Tuning a nanobody against a DUF3575 domain-containing protein

A phenylalanine on a target helix marks this binding site, where a hydrophobic helical face lies beside a threonine-rich strand. The target is a DUF3575 domain-containing protein from Flavobacteriaceae, and the binder is a nanobody. All structures and binding effects here are computed estimates, not measurements.

Target: MIKKMILVCVITLTFNGLSAQENIVKASGIVGNAGVQFERSLSNHFSIIGQVGISSITTTVNSNNSKSNGFGFYVEGRYYFSSNKDLMEGWHIGPYYNSFMTKDDKDLKTNISSFGLGTGYQWVFDSKVTLGIVFGGGSLNIDSDIPEIEFLEIFGFLPHLGLSLGYNF

Starting binder: QVQLVESGGGLVQPGGSLRLSCAASGFTISDYYLYWVRQAPGKGPEWLSHMSPGSDSAKYTDSVKGRFTISRDNAKNTLYLQMNSLKPDDTAVYYCVALLIGITLTFYWGQGTQVTVSS

Structure prediction before any mutation:
């Protein structure tokens, strides 16, 4: 109990002590990842994004279901086009890397990654609430112990979609 | 019970036509990316065509463009592949695949239907 509370306090203090710049913490759903996203401004136009979350893949072949669960990791760099809006507000574009690692109940792995480009719009309201959408696409790379899933790499392309709700501080 | 069942395959002469069907049960195809994929004997799998959810636009690989047409009937919950001007190189097992892309990824596969193009 106390050790977990100390860890939470250290993370919070470290985060706040380094956060003299603008930041957004978000609840975010992207392809293969539902989790917590953090965005930090680097300049008037640029920001960097990281996200960690949970991932799930369901496959059905001839009514035989397979479900793989695990974790996702996501990074994105953003360029915001507008020069007359708040930091991290408006239309944006940038490269991303999306990676999620899952295992089924037999410990068979399925790892999916995508490198691509995303674009979208982020609203930053006066209340400090943010709302964001992103869309785009990139490569489809699959490393799976399950042949039916490994076969899907033939599609070569993974669409990128995301929705977030956050708080600017 | 979720199922994709391909049908309409068979033996056809070069230059002929076939229409493949993929009947879905247990889910609504209009919400999914829908694909046709084939695998020829002794070769790797090949993506042929797909349709996006909520759109009638279709994409095709170069080797089938102009000869194959993907379509769907949302009322019958069925995906189709019209194959014209068939060549011996089109001989393969043809699969339909449904993909739901979101926070989770869901993939449904059929068993395949054999298409043979030979004299």
């Amino acid at each position: 109990m106390i050790k977990k509370m100390i860890l939470v306090c250290v993370i919070t203090l470290t985060f706040n002590g380094l956060s003299a710049q603008e930041n957004i913490v978000k609840a975010s759903g992207i392809v293969g990842n539902a989790g917590v996203q953090f965005e930090r401004s680097l300049s008037n136009h640029f920001s960097i994004i990281g996200q960690v979350g949970i991932s799930s893949i369901t496959t059905t072949v001839n009514s035989n279901n397979s479900k793989s669960n695990g974790f996702g990791f996501y990074v994105e760099g953003r360029y915001y086009f507008s020069s007359n809006k708040d930091l991290m507000e408006g239309w944006h574009i940038g490269p991303y890397y999306n990676s999620f690692m899952t295992k089924d109940d037999k410990d068979l792995k399925t790892n999916i990654s995508s490198f691509g480009l995303g674009t979208g719009y982020q609203w930053v309201f006066d209340s400090k609430v943010t709302l964001g959408i992103v869309f785009g696409g990139g490569s489809l790379n699959i490393d799976s112990d399950i042949p039916e899933i490994e076969f899907l790499e033939i599609f070569g392309f993974l669409p990128h979609l995301g929705l977030s709700l956050g708080y600017n501080f | 019970q979720v199922q994709l069942v391909e049908s309409g395959g068979g033996l056809v002469q070069p230059g002929g036509s076939l229409r493949l069907s993929c009947a879905a049960s247990g889910f609504t195809i209009s919400d999914y990316y829908l694909y046709w994929v084939r695998q020829a004997p002794g070769k790797g799998p090949e993506w042929l065509s797909h349709m996006s959810p909520g759109s009638d636009s279709a994409k095709y690989t170069d080797s089938v463009k102009g000869r194959f047409t993907i379509s769907r009937d949302n009322a019958k919950n069925t995906l189709y592949l019209q194959m014209n001007s068939l060549k011996p190189d089109d001989t393969a097992v043809y699969y339909c695949v449904a993909l739901l892309i979101g926070i989770t990824l869901t993939f449904y596969w059929g068993q395949g239907t054999q298409v043979t193009v030979s004299s």

Numbering runs sequentially along each chain, not by an antibody scheme. Initially, the binder's CDR3 loop and following framework lie along that strand, with Leu105, Phe107 and Trp109 pairing their backbones with target Ser56, Thr58 and Thr60. The helical phenylalanine, Phe155, meets binder Tyr35. Each variant mutates the running best, beginning with the starting binder.

1. Q: True or false: Y35K/T104R/L105R makes a weaker binder. A: True, it is predicted to be far weaker. Binder Tyr35, Thr104 and Leu105 originally meet target Phe155, Ser56 and the Ile57/Phe100 pair, respectively. The variant cannot be placed reliably. Positive charges probably suit this largely nonpolar surface poorly, though no single mutation can be blamed.

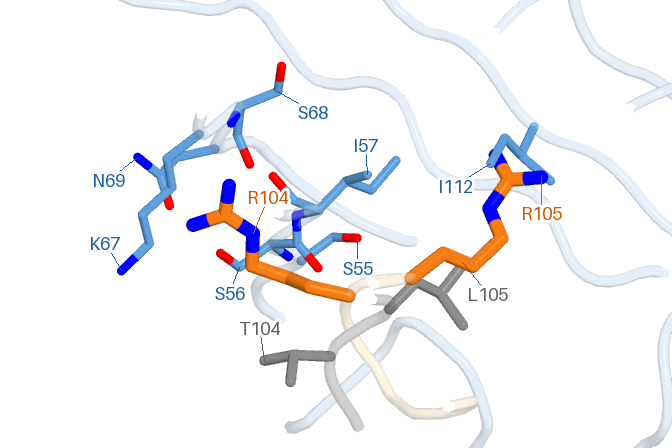
L105R and T104R overlaid on the earlier pose near target Ser56 and Ile57, with old side chains gray, new ones orange and target residues blue. Dashes in these pictures mark polar contacts in a single prediction; a bond that most other predictions lack is treated as absent in the text.

2. Q: Which binds more tightly, I103L/F107Y/Y108P or the running best? A: The running best, by a wide predicted margin. Binder Ile103 normally rests against target Gly29 and Ala34, while Phe107 and Tyr108 follow the target strand. No dependable complex emerges. Proline may distort the pairing, or tyrosine's hydroxyl may sit badly near target Ile57 and Leu152.

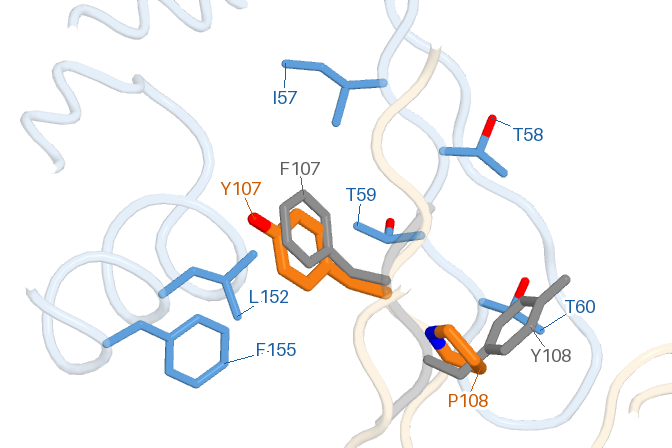
F107Y and Y108P beside target Ile57, Thr60 and Leu152.

3. Q: Would I101F hurt how this binder sticks? A: No, it is predicted to help. In CDR3, Ile101 touches target Val31 and Pro159; phenylalanine keeps Pro159 and trades Val31 for Phe155 and Leu158. The larger ring plausibly covers this hydrophobic patch better, although binder Thr106 loosens against target Thr58. I101F is carried forward.

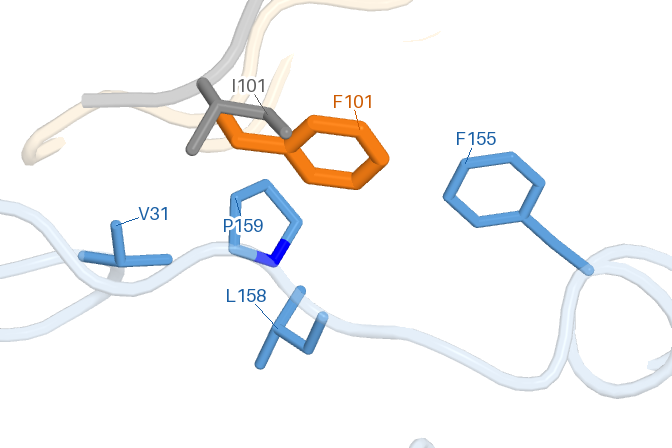
I101F among target Val31, Phe155, Leu158 and Pro159.

4. Q: Does L99I/L105H/Y108Q weaken the interaction? A: Yes, the modelled interaction weakens greatly. Binder residue 99 switches from target Leu152 to Phe155, Gln108 replaces packing against target Thr60 with a hydrogen bond, and Ile103 loses its backbone bond to target Gly32. Binder His105 retains leucine's neighbours, but its polar ring may suit their nonpolar side chains poorly.

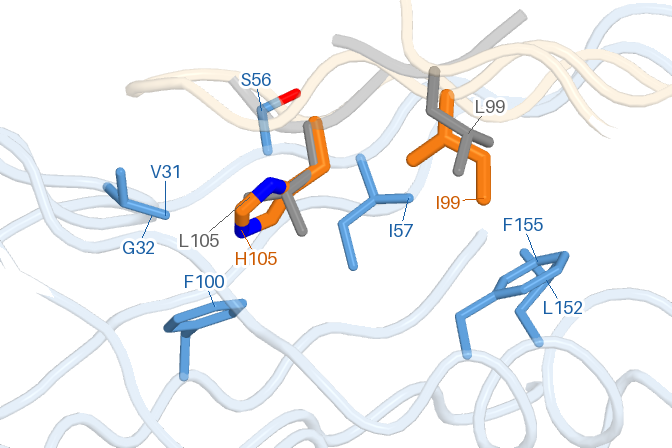
L105H and L99I with target Ile57, Phe100, Leu152 and Phe155.

5. Q: Verdict on Y33N? A: Neutral, in the prediction. Shortening this CDR1 residue removes a glancing contact with target Pro159, which apparently contributes little. Elsewhere, binder Phe107 gains contact with target Thr59, and Trp109 loses a backbone bond to target Asn62. The mutation is not kept.

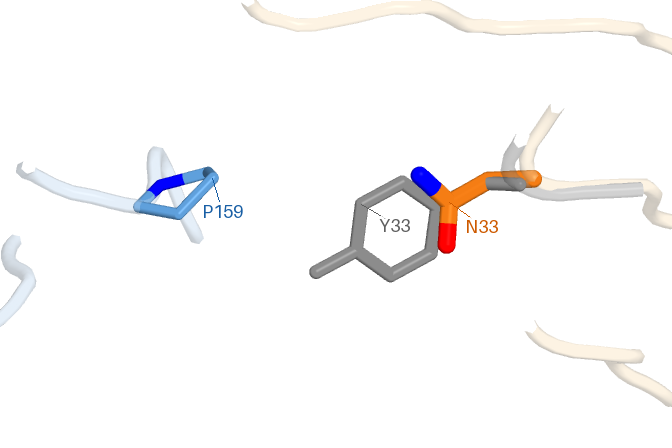
Y33N near target Pro159.

6. Q: True or false: Y35L/S55D/T104G makes a weaker binder. A: False, predicted binding strengthens. The smaller Leu35 and Gly104 only graze target Phe155 and Ser56, respectively, while binder His50 now meets Phe155. Binder position 55, in CDR2, has no lasting contact either way. Trimming side chains may let the interface settle, but credit cannot be divided. All three mutations are carried forward.

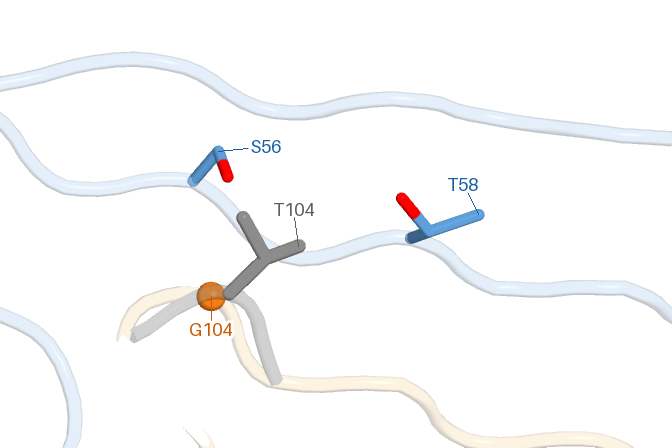
T104G beside target Ser56 and Thr58.

7. Q: Compare Y33F/L105M/T106V with the running best: which binds more tightly? A: Neither; they are predicted to be equivalent. Binder Phe33 keeps tyrosine's contacts with target Phe155 and Pro159, and Val106, like threonine, skims target Thr58. Met105 still covers target Val31, Ile57 and Phe100, adding Gly32, so another flexible hydrophobic side chain seems acceptable. The running best stands.

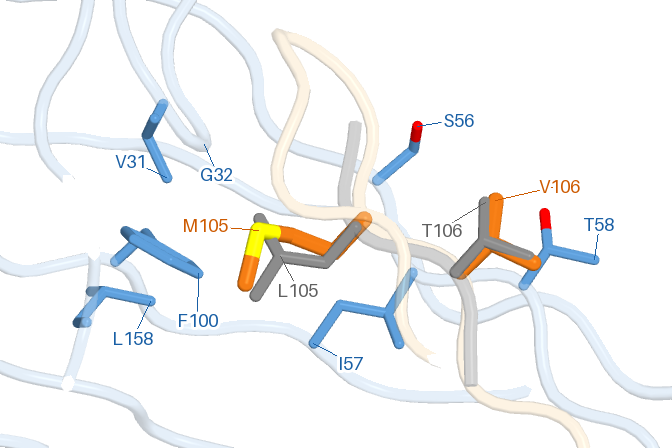
L105M and T106V with target Val31, Ile57, Thr58 and Phe100.

8. Q: Would L105Y/F107Y/Y108R hurt binding? A: Yes, it is predicted to hurt badly. In the running best, Phe107 nestles among target Ile57, Ile112, Ile149 and Leu152, and Tyr108 lies against target Thr60. The variant's placement is uncertain. Extra bulk and hydroxyls at binder positions 105 and 107 may disrupt hydrophobic packing, though arginine could contribute.

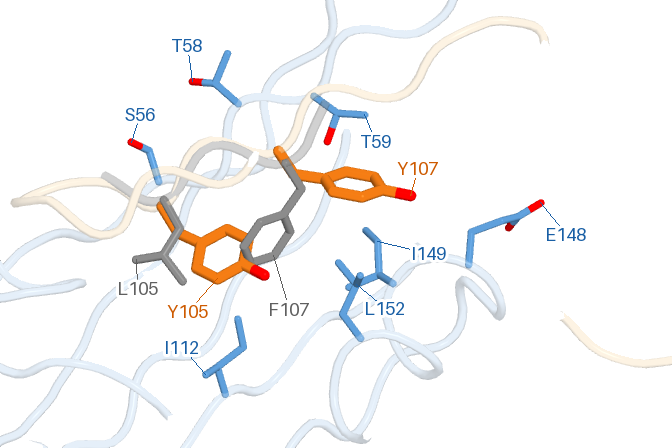
F107Y and L105Y near target Ser56, Ile112, Ile149 and Leu152.

9. Q: Does G102L weaken the interaction? A: No, the computed interaction is essentially unaffected. This CDR3 position bonds to target Gly32 through its backbone, which leucine also does. The added side chain finds no partner, and glycine stays.

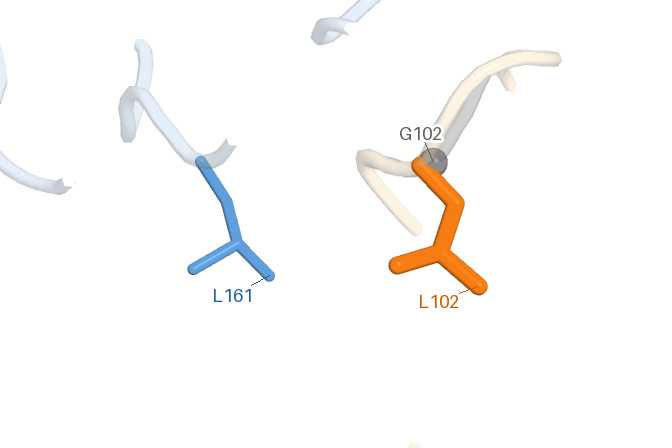
G102L near target Leu161.

10. Q: Verdict on T106D? A: Beneficial, by prediction. Threonine and aspartate both merely brush target Thr58, so direct contacts do not explain the gain. Nearby, binder Tyr108 gains packing against Thr58 and Gln111 hydrogen-bonds to target Ser63, while binder Trp109 and Gln111 lose contacts with target Asn62. T106D is carried forward.

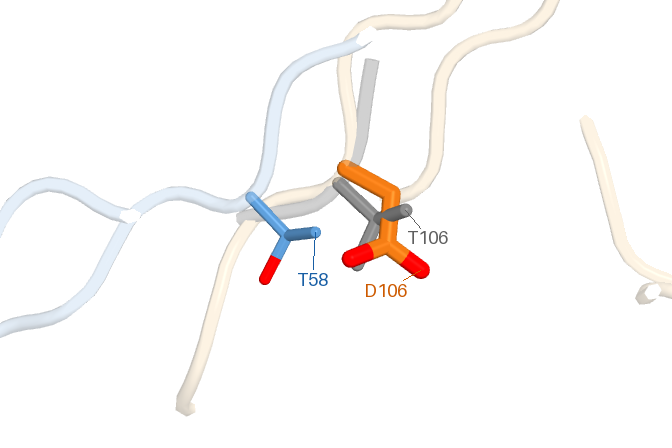
T106D beside target Thr58.

11. Q: True or false: Y33F/G102N/Y108F makes a weaker binder. A: False; predicted binding barely shifts. Binder Phe33 still meets target Phe155, and Asn102 keeps the backbone bond to target Gly32. Phe108 retains target Thr58 and Thr60 and adds Thr59, suggesting that neither tyrosine hydroxyl is needed. The running best is unchanged.

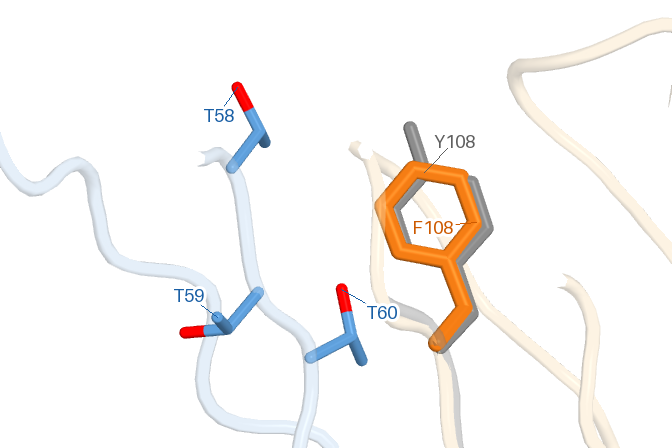
Y108F along target Thr58, Thr59 and Thr60.

12. Q: Which binds more tightly, F101V/I103H/F107S or the running best? A: The running best is predicted to bind far more tightly. Binder Val101 loses target Leu158 and Pro159, His103 loses target Gly29 and Ala34, and Ser107 leaves the hydrophobic pocket for target Glu148. The binder slides along the strand, its Leu105 now pairing with target Thr60. Together, the original side chains probably hold the loop in register.

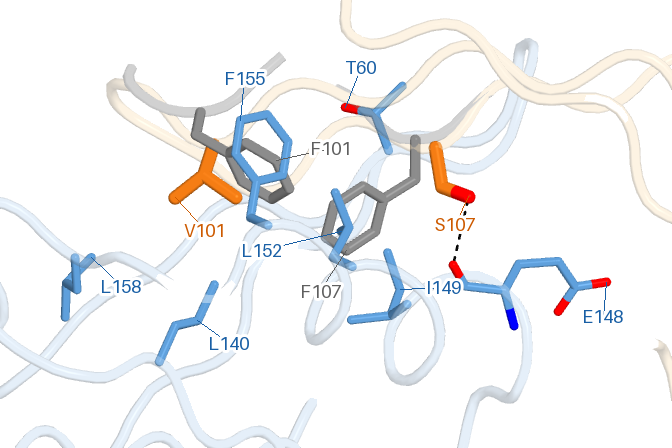
F107S and F101V near target Glu148, Leu152 and Phe155, with the earlier binder overlaid on the variant's pose.

13. Q: Would F107T hurt how the binder sticks? A: Yes, a large loss is expected. Threonine preserves backbone pairing with target Thr58 and Thr60 and adds hydrogen bonds to Thr58 and Thr59. However, it loses target Ile57, Ile112 and Ile149, keeping only Leu152 of the pocket. This single mutation suggests that polar bonds cannot replace the ring's hydrophobic packing.

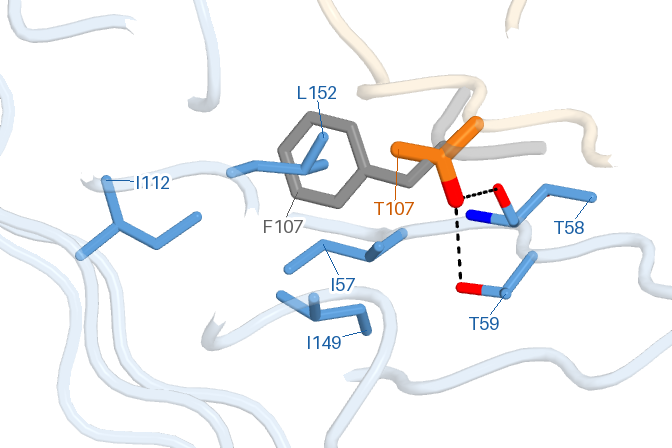
F107T among target Ile57, Thr59, Ile112, Ile149 and Leu152.

14. Q: Does F101L/F107Y/Y108L weaken the interaction? A: Yes, severely, in the prediction. The binder loses the rings facing target Phe155 and Thr60, and adds a hydroxyl to the ring that fills the pocket. No trustworthy arrangement results. Every variant containing F107Y fares poorly, which casts suspicion on that hydroxyl, but it is never tested alone.

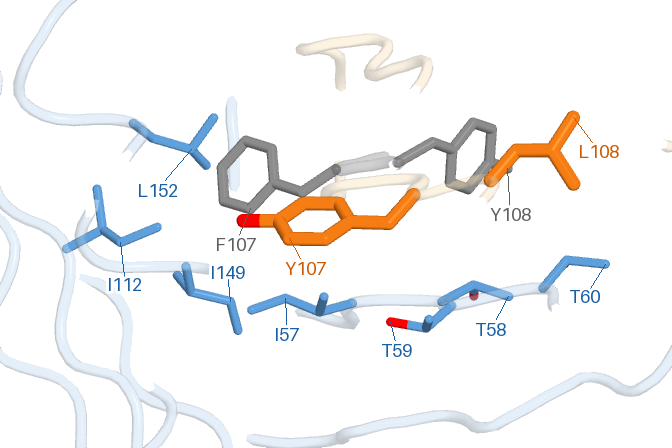
F107Y and Y108L near target Ile57, Thr60, Ile112 and Ile149.

15. Q: Verdict on F107R? A: Strongly detrimental to predicted binding. Changing binder Phe107 alone leaves no convincing bound structure. The likely reason is that arginine's charge is costly to bury among the target's isoleucines and leucine.

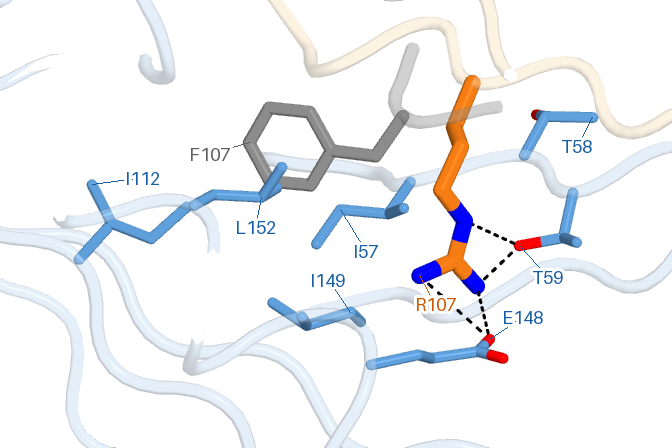
F107R with target Ile57, Ile112, Glu148, Ile149 and Leu152.

16. Q: True or false: S30E makes a weaker binder. A: False; modelled binding stays about level. Neither serine nor glutamate at this CDR1 position makes sustained contact with the target, so the charge presumably has little to act on. Serine stays.

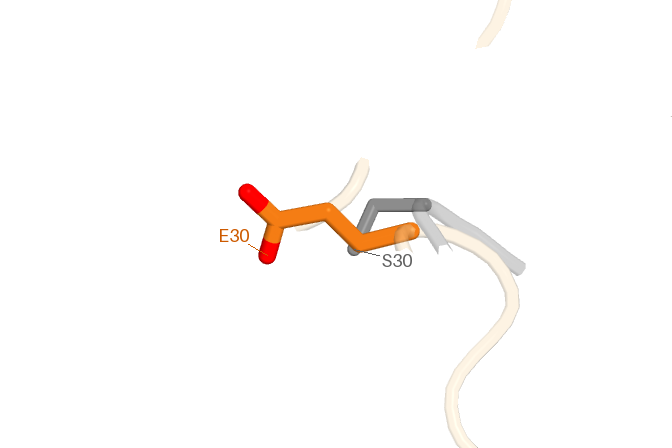
S30E, with no target residue close enough to draw.

17. Q: Compare G102A with the running best: which binds more tightly? A: Neither, as computed. Alanine keeps the backbone bond to target Gly32, as leucine and asparagine do, and binder Leu105 picks up target Val31. The backbone seems to be what counts at this position, and the mutation is not kept.

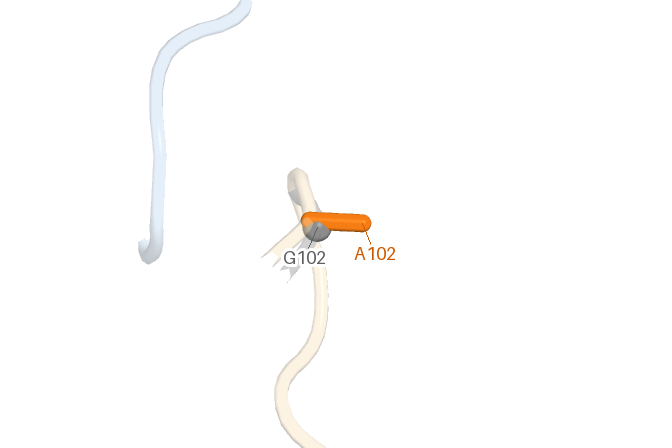
G102A, with no target residue within drawing range.

The overall best design carries Y35L/S55D/I101F/T104G/T106D. It is predicted to bind far better than the start, with a confidently modelled interface.

Final binder: QVQLVESGGGLVQPGGSLRLSCAASGFTISDYYLLWVRQAPGKGPEWLSHMSPGDDSAKYTDSVKGRFTISRDNAKNTLYLQMNSLKPDDTAVYYCVALLFGIGLDFYWGQGTQVTVSS

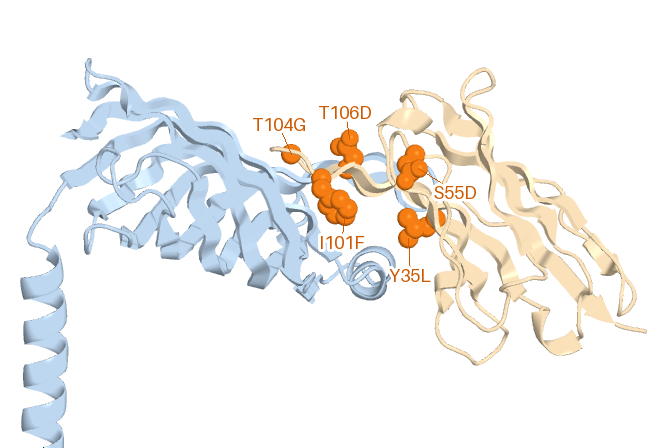
The final complex, with the target pale blue, the binder pale orange and side chains that differ from the start as orange spheres.

The predictions favor a binder whose backbone pairs with the target's Ser56 to Thr60 strand through positions 105, 107 and 109, and with target Gly32 through 102 and 103. The clearest side-chain preference is binder Phe107, in the pocket formed by target Ile57, Ile112, Ile149 and Leu152. Phenylalanine is also favored over isoleucine at binder position 101, against target Phe155, Leu158 and Pro159. Binder Ile103 and Trp109 supply further hydrophobic packing, though neither is tested alone.

Elsewhere on the binder, leucine or methionine suits 105, tyrosine or phenylalanine suits 108, and aspartate beats threonine at 106 for unclear reasons. Leu35, Asp55 and Gly104 are supported only as a set, while positions 30, 33 and 102 tolerate the changes tried. The predictions argue against small polar or charged residues at 107 and, less certainly because other mutations accompany them, against tyrosine at 107, polar or charged residues at 105, and proline within the paired strand.